The target is adenine DNA glycosylase from Flavobacteriaceae.

Target sequence: MKLKKLKVKQRYFNFLVFLSKDNKTILEKRKGKGIWQNLYQFPLIETDDNMAHNDFLKLVKAHSLLNGKTFELHQYNNVPKVHKLSHQHLNTTFWIVNIDLVENGVPFETITDYPVPILIGNFIEVFHF

Starting binder sequence: VSEDNIGPNTVSGVTVRWYKQLSDEEVLDLIRTNARSLLDDLIDFGFEAEDLELVVRGNFTATPGRPAEFTVAWVRKPQ

A model of the two together, with the target as the first chain:
Amino acid sequence: MKLKKLKVKQRYFNFLVFLSKDNKTILEKRKGKGIWQNLYQFPLIETDDNMAHNDFLKLVKAHSLLNGKTFELHQYNNVPKVHKLSHQHLNTTFWIVNIDLVENGVPFETITDYPVPILIGNFIEVFHF
Amino acid sequence: VSEDNIGPNTVSGVTVRWYKQLSDEEVLDLIRTNARSLLDDLIDFGFEAEDLELVVRGNFTATPGRPAEFTVAWVRKPQ
């Protein structure tokens, strides 16, 4: 059998890790097609390449979750975490968003109630909420 | 800290972690949906379904201090 596609796709994941003053974050269930179906993750912005802080900040300011709000944005990992699957590589950056309030957030103590892919689970274990 | 690789014949997998115990139905649904989505991606990438077999491996019981964690993966069949 001859493979139709031999080149591993490069994907660039940017997770928004919200930290509100009342100790809430946002988790979203992945729905539809693709990897990690029905698992939970932080809000995701997929981009065409790795993003520098200034460029990502411009993009996030227009985002529906943050438009018109005051927040601080910090890049958590300076080098993307590459999660490798045979058919794609996920170049992942976590971005910390300090903000006064989030809509429909979950309390920090309930984050472990949600099933997550290992990439998210490893972040949660290291990043003590 | 598991990777999505369960052996040298692993083609692609997903590793899931949870801390609050899930029902059997919830676990089986996660296995089924992720196995299907992975297979669809692999077929699109160029694999044949008949050359692959599904493997599910891990710990399915969450206890205090130790999360449950399993991998669902497609592996290449022996020739």
């Amino acid at each position: 059998m001859k493979l139709k596609k031999l080149k591993v796709k490069q994907r660039y994941f940017n997770f928004l890790v919200f930290l509100s003053k009342d100790n809430k974050t946002i988790l979203e269930k992945r729905k539809g097609k693709g990897i990690w179906q029905n698992l939970y993750q932080f809000p995701l912005i997929e981009t065409d390449d790795n993003m520098a802080h200034n460029d990502f900040l411009k993009l996030v300011k227009a985002h529906s979750l943050l438009n018109g709000k005051t927040f601080e944005l910090h890049q958590y990992n300076n080098v993307p975490k590459v999660h490798k699957l045979s058919h794609q590589h996920l170049n992942t950056t976590f971005w910390i968003v300090n903000i006064d309030l989030v809509e429909n957030g979950v309390p920090f103590e309930t984050i472990t109630d949600y099933p997550v892919p290992i990439l998210i689970g490893n972040f949660i274990e290291v990043f003590h909420f | 800290v598991s990777e999505d690789n369960i052996g040298p014949n692993t083609v692609s997998g997903v590793t899931v972690r949870w801390y609050k115990q899930l029902s059997d139905e919830e676990v089986l649904d996660l296995i089924r949906t992720n196995a299907r989505s992975l297979l669809d991606d692999l077929i699109d990438f160029g694999f044949e379904a008949e050359d692959l077999e599904l493997v599910v491996r891990g710990n399915f019981t969450a206890t205090p201090g130790r999360p449950a964690e399993f991998t669902v993966a497609w592996v290449r069949k022996p020739q």

All structures and binding effects described here are computed predictions, not measurements.

Problem: What does R17→A do in the binder's first strand?

Solution: The modelled interface deteriorates. Arginine lies against target I118 and G121, hydrogen-bonds to N122 and the G121 backbone, and forms a salt bridge with E125. Alanine keeps only the backbone bond to target V116, so the lost side-chain contacts probably explain the decline. The starting design remains the current lead.

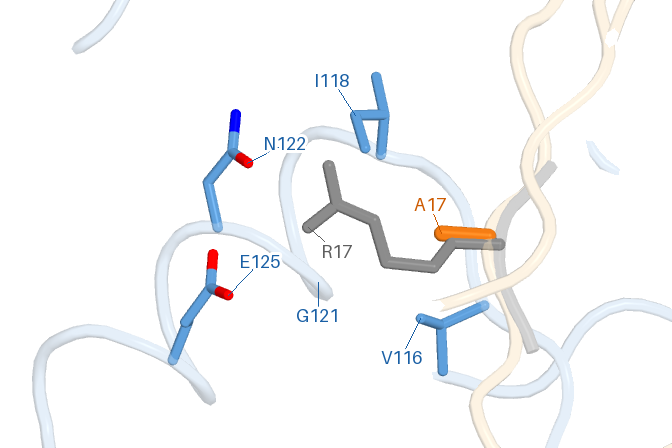
R17→A, with the old side chain gray, the new one orange, and target V116, I118, G121, N122 and E125 blue. The close-ups each come from a single predicted structure, whose polar contacts are dashed; the description keeps to bonds found in a majority of the models.

Problem: What follows from reversing a binder loop charge with E48→R?

Solution: The modelled interface holds steady. Glutamate rests against target M1, while arginine finds no lasting partner, suggesting that this contact matters little. The substitution is not kept.

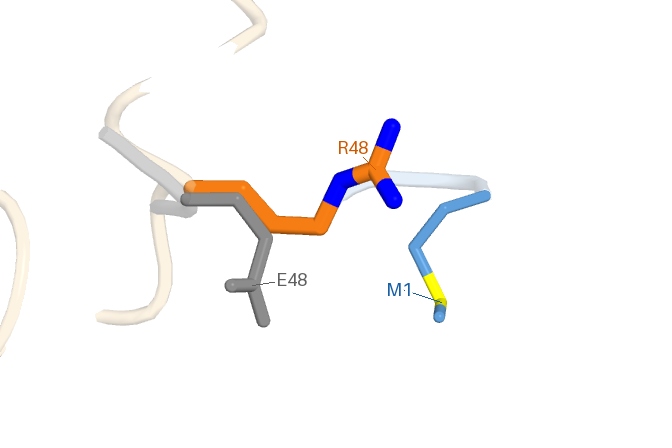
E48→R beside target M1.

Problem: How does L22→V fare in a binder loop?

Solution: Little changes in the modelled interface. The shorter valine loses leucine's contact with target P115, apparently at little cost. The current lead retains L22.

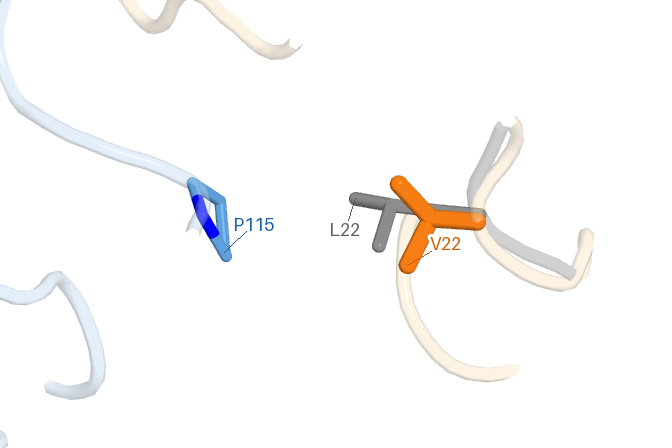
L22→V beside target P115.

Problem: What happens when a binder loop takes G46→E?

Solution: This candidate leaves the modelled interface about level and is set aside. Glycine only grazes target L3 and K4, and glutamate makes no persistent contact, so its charge seems to go unused.

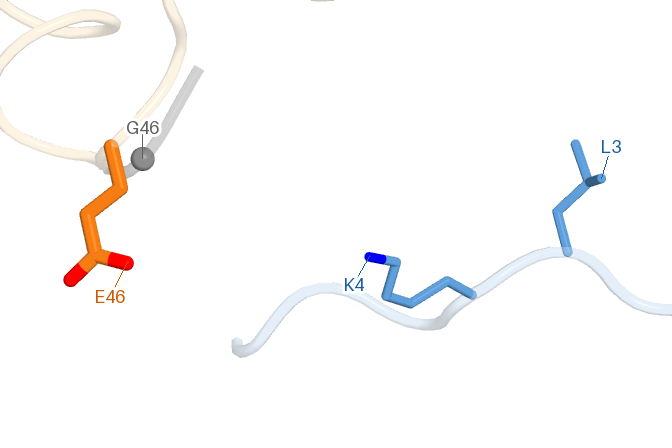
G46→E near target L3 and K4.

Problem: How does an aromatic ring, R17→F, suit the binder's first strand?

Solution: The modelled interface deteriorates, so R17 stays. Phenylalanine keeps the backbone bond to target V116 and touches V116, I118 and E125, but cannot reproduce arginine's side-chain hydrogen bonds or salt bridge. Together with the alanine result, this suggests that bulk cannot replace those polar interactions.

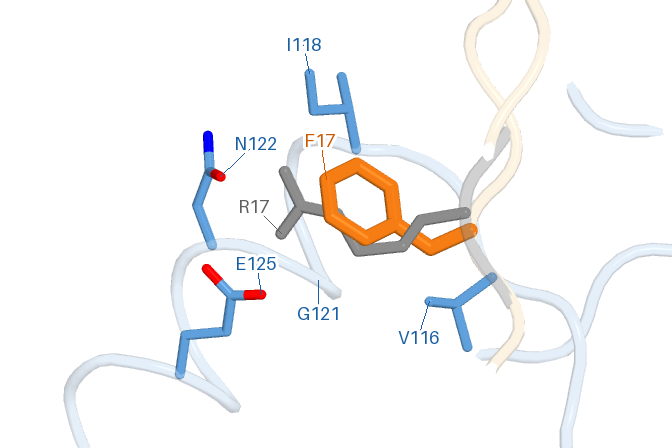
R17→F with target V116, I118, G121, N122 and E125.

Problem: What is the effect of Y19→V, in the loop after that strand?

Solution: The modelled interface is essentially unchanged. Valine loses tyrosine's hydrogen bond to target E125, but still touches T112 and gains a backbone bond to it. These changes may offset each other, and Y19 is retained.

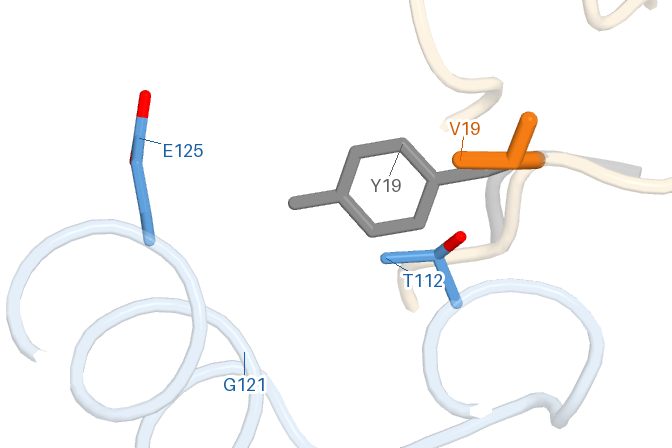
Y19→V with target T112, G121 and E125.

Problem: What does K77→A do in the loop near the binder's C-terminus?

Solution: It makes no appreciable difference to the modelled interface, consistent with neither side chain steadily touching the target. The current lead stands.

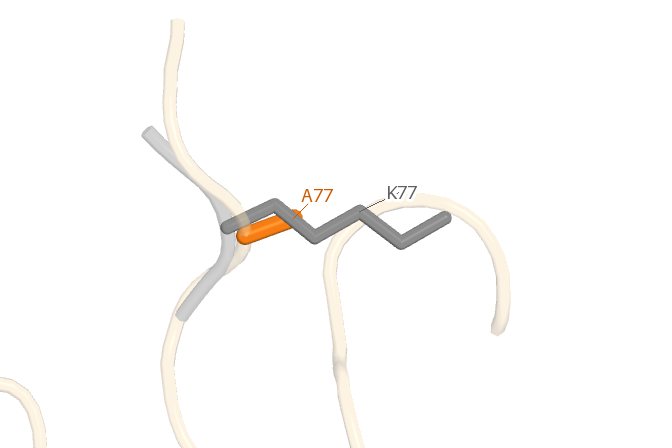
K77→A, with no target residue close enough to draw.

Problem: How does the binder loop substitution E48→Y compare?

Solution: The modelled interface stays much the same. Tyrosine rests against target M1 as glutamate does. Acidic, basic and aromatic residues all fare alike here, and E48 stays.

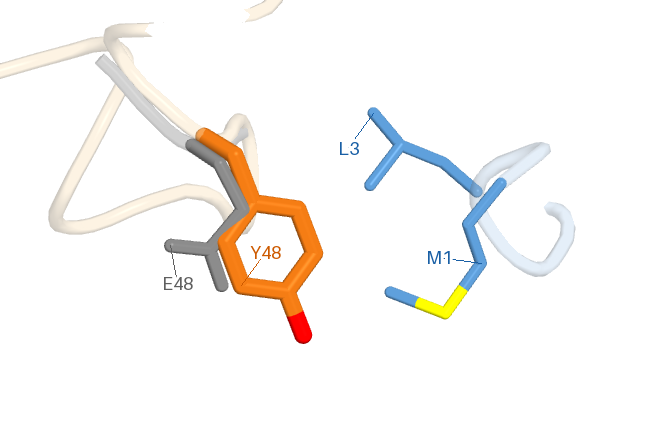
E48→Y near target M1 and L3.

Problem: What results from V27→I + D41→E + V55→R, the first two in the binder's first helix and the third in its second strand?

Solution: The modelled interface improves, and this candidate becomes the current lead. Aspartate at 41 simply lies against target H87. The longer glutamate also reaches target G34 and hydrogen-bonds to H87 and Q88. Binder positions 27 and 55 have no lasting target contact before or after. Extra reach at 41 is a plausible explanation, but this candidate cannot separate the three substitutions.

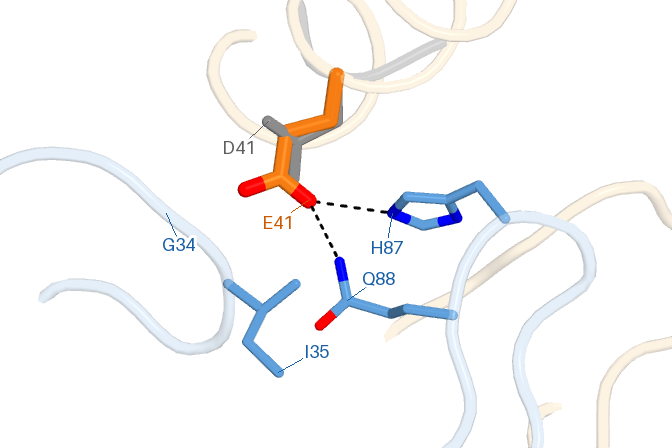
D41→E with target G34, I35, H87 and Q88.

Problem: What happens with G46→Y in a binder loop?

Solution: The modelled interface deteriorates sharply, and G46 stays. Tyrosine settles against target L3, which glycine only brushes. Elsewhere, binder D4 and D29 lose hydrogen bonds to target H83 and N38, and binder L22 leaves target P115. Since glutamate is tolerated here in the starting design, the bulky ring may be shifting how the binder sits.

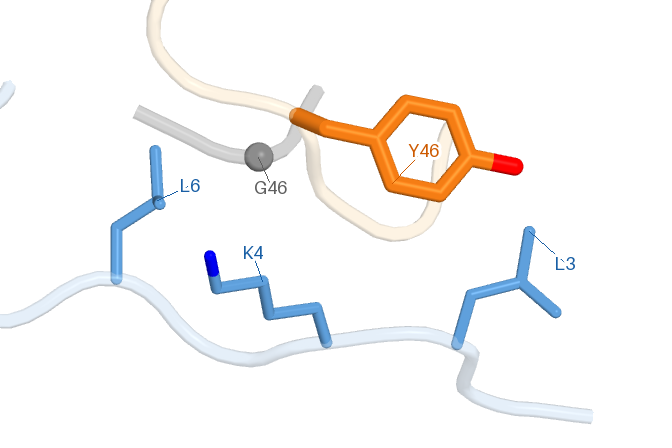
G46→Y near target L3, K4 and L6.

Problem: How does V11→L fare in the binder's first strand?

Solution: With leucine, the modelled interface improves. Valine already has a backbone hydrogen bond to target S86. Leucine keeps it, adds a bond between the two backbones and nestles against S86, probably seating the strand more closely. The substitution joins the current lead.

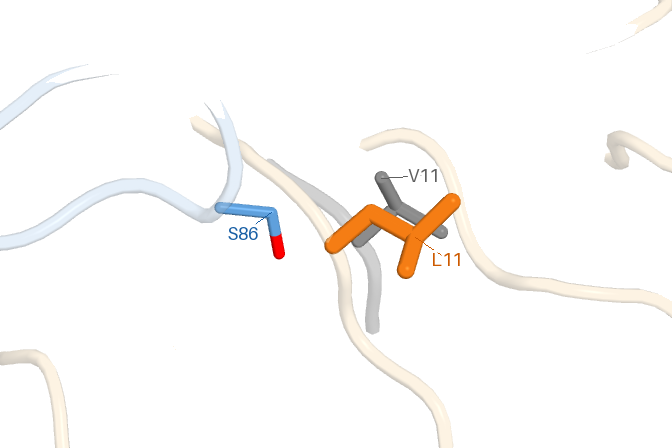
V11→L beside target S86.

Problem: What does E41→D, restoring the original residue in the binder's first helix, do?

Solution: The modelled interface deteriorates, so E41 stays. Both acids touch and hydrogen-bond to target H87, so their own contacts do not explain the difference. Nearby, binder L42 loses contact with target H87, and binder S37 loses its hydrogen bond to target Q37. This reversal isolates a benefit from glutamate, whose length may let the helix sit more favorably.

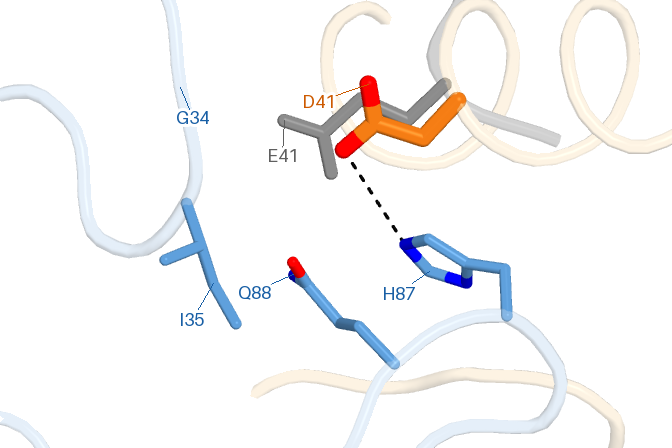
E41→D with target G34, I35, H87 and Q88.

Problem: What comes of placing a positive charge in a binder loop with Y19→K?

Solution: The modelled interface neither improves nor deteriorates appreciably. Like valine, lysine keeps touching target T112 and trades the E125 hydrogen bond for a backbone bond to T112. Its charge forms no salt bridge with the target, and the current lead keeps Y19.

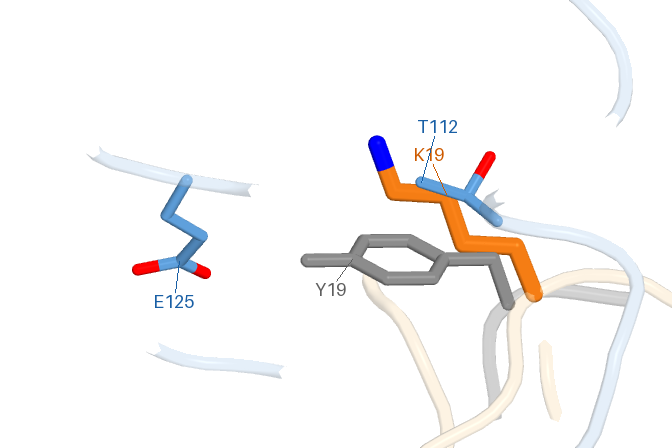
Y19→K with target T112 and E125.

Problem: How does a smaller side chain, W18→V, suit the binder's first strand?

Solution: The modelled interface improves, making this candidate the current lead. Tryptophan touches only target P115, whereas valine fits against D113, Y114 and P115. Binder V16 also gains contact with target P115, and binder Y19 gains a backbone bond to target T112. Compact, strand-favoring valine probably lets the whole segment lie closer.

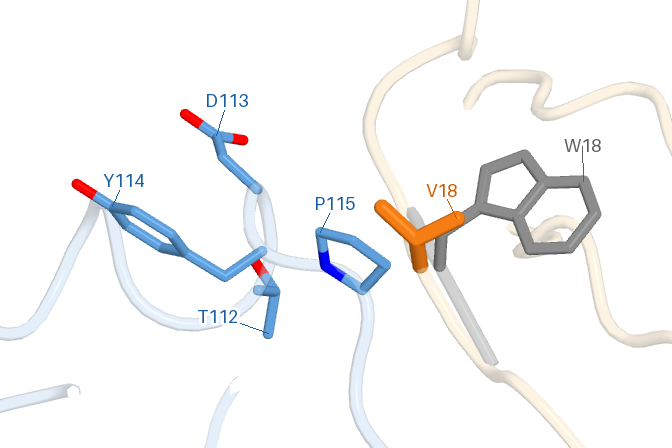
W18→V with target T112, D113, Y114 and P115.

Problem: What does V14→T do in the same strand?

Solution: The modelled interface holds level, and V14 stays. Both side chains lie against target W36, so threonine's similar branched shape seems sufficient despite its hydroxyl group.

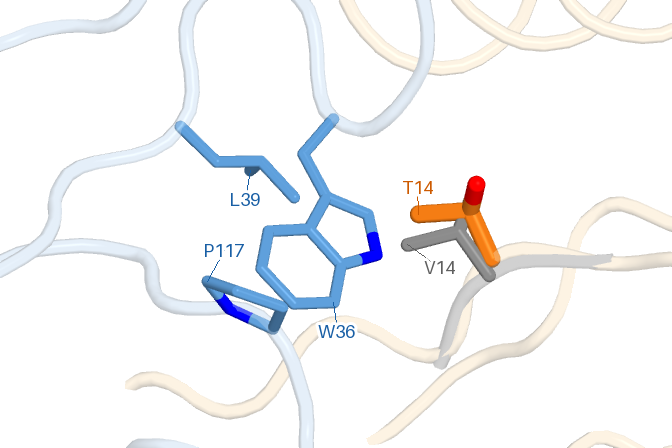
V14→T with target W36, L39 and P117.

Problem: What is the effect of N34→K in the binder's first helix?

Solution: The modelled interface deteriorates greatly, and N34 is retained. Asparagine fits against target W36 and Q37 and hydrogen-bonds to their backbones. Lysine bonds to the target backbone at I35 and Q37 but loses that packing, while binder S12 loses its contacts with target L85, S86 and H87. A short, neutral amide probably fits this target loop better than a long, charged chain.

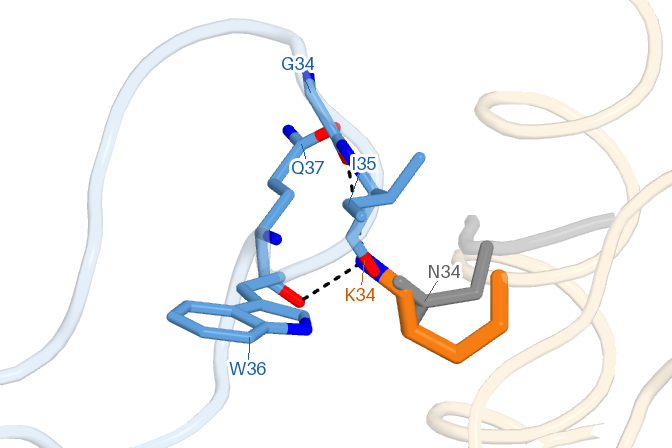
N34→K with target G34, I35, W36 and Q37.

The best design overall carries V11→L + W18→V + V27→I + D41→E + V55→R, and its confidently modelled interface improves greatly on the start.

Final binder sequence: VSEDNIGPNTLSGVTVRVYKQLSDEEILDLIRTNARSLLDELIDFGFEAEDLELRVRGNFTATPGRPAEFTVAWVRKPQ

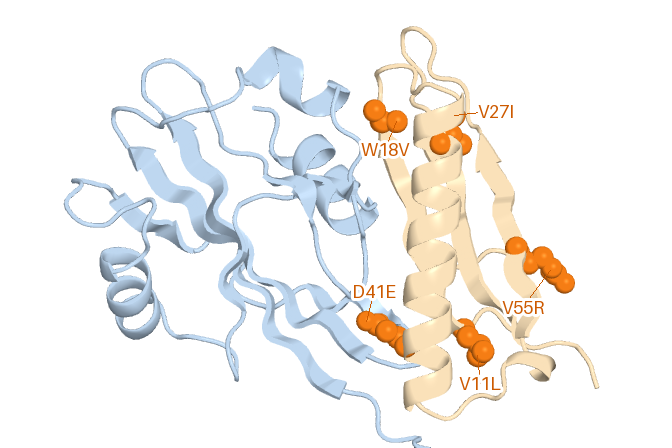
The final complex, with the target pale blue, the binder pale orange and side chains that differ from the start as orange spheres.

The predictions favor a binder whose first strand makes backbone hydrogen bonds to target S86, V116 and I118. Along that strand, they prefer leucine at 11 against target S86, compact valine at 18 against target D113 to P115, and arginine at 17 for polar bonds to target G121, N122 and E125. In the binder's first helix, they favor asparagine at 34 against target W36 and Q37, and glutamate at 41 beside target H87 and Q88.

Binder positions 14, 19, 22, 48 and 77 tolerate the substitutions tried, while the separate effects of I27 and R55 remain unknown. The predictions argue against alanine or phenylalanine at 17, bulky tryptophan at 18, lysine at 34, the shorter acid at 41 and tyrosine at 46.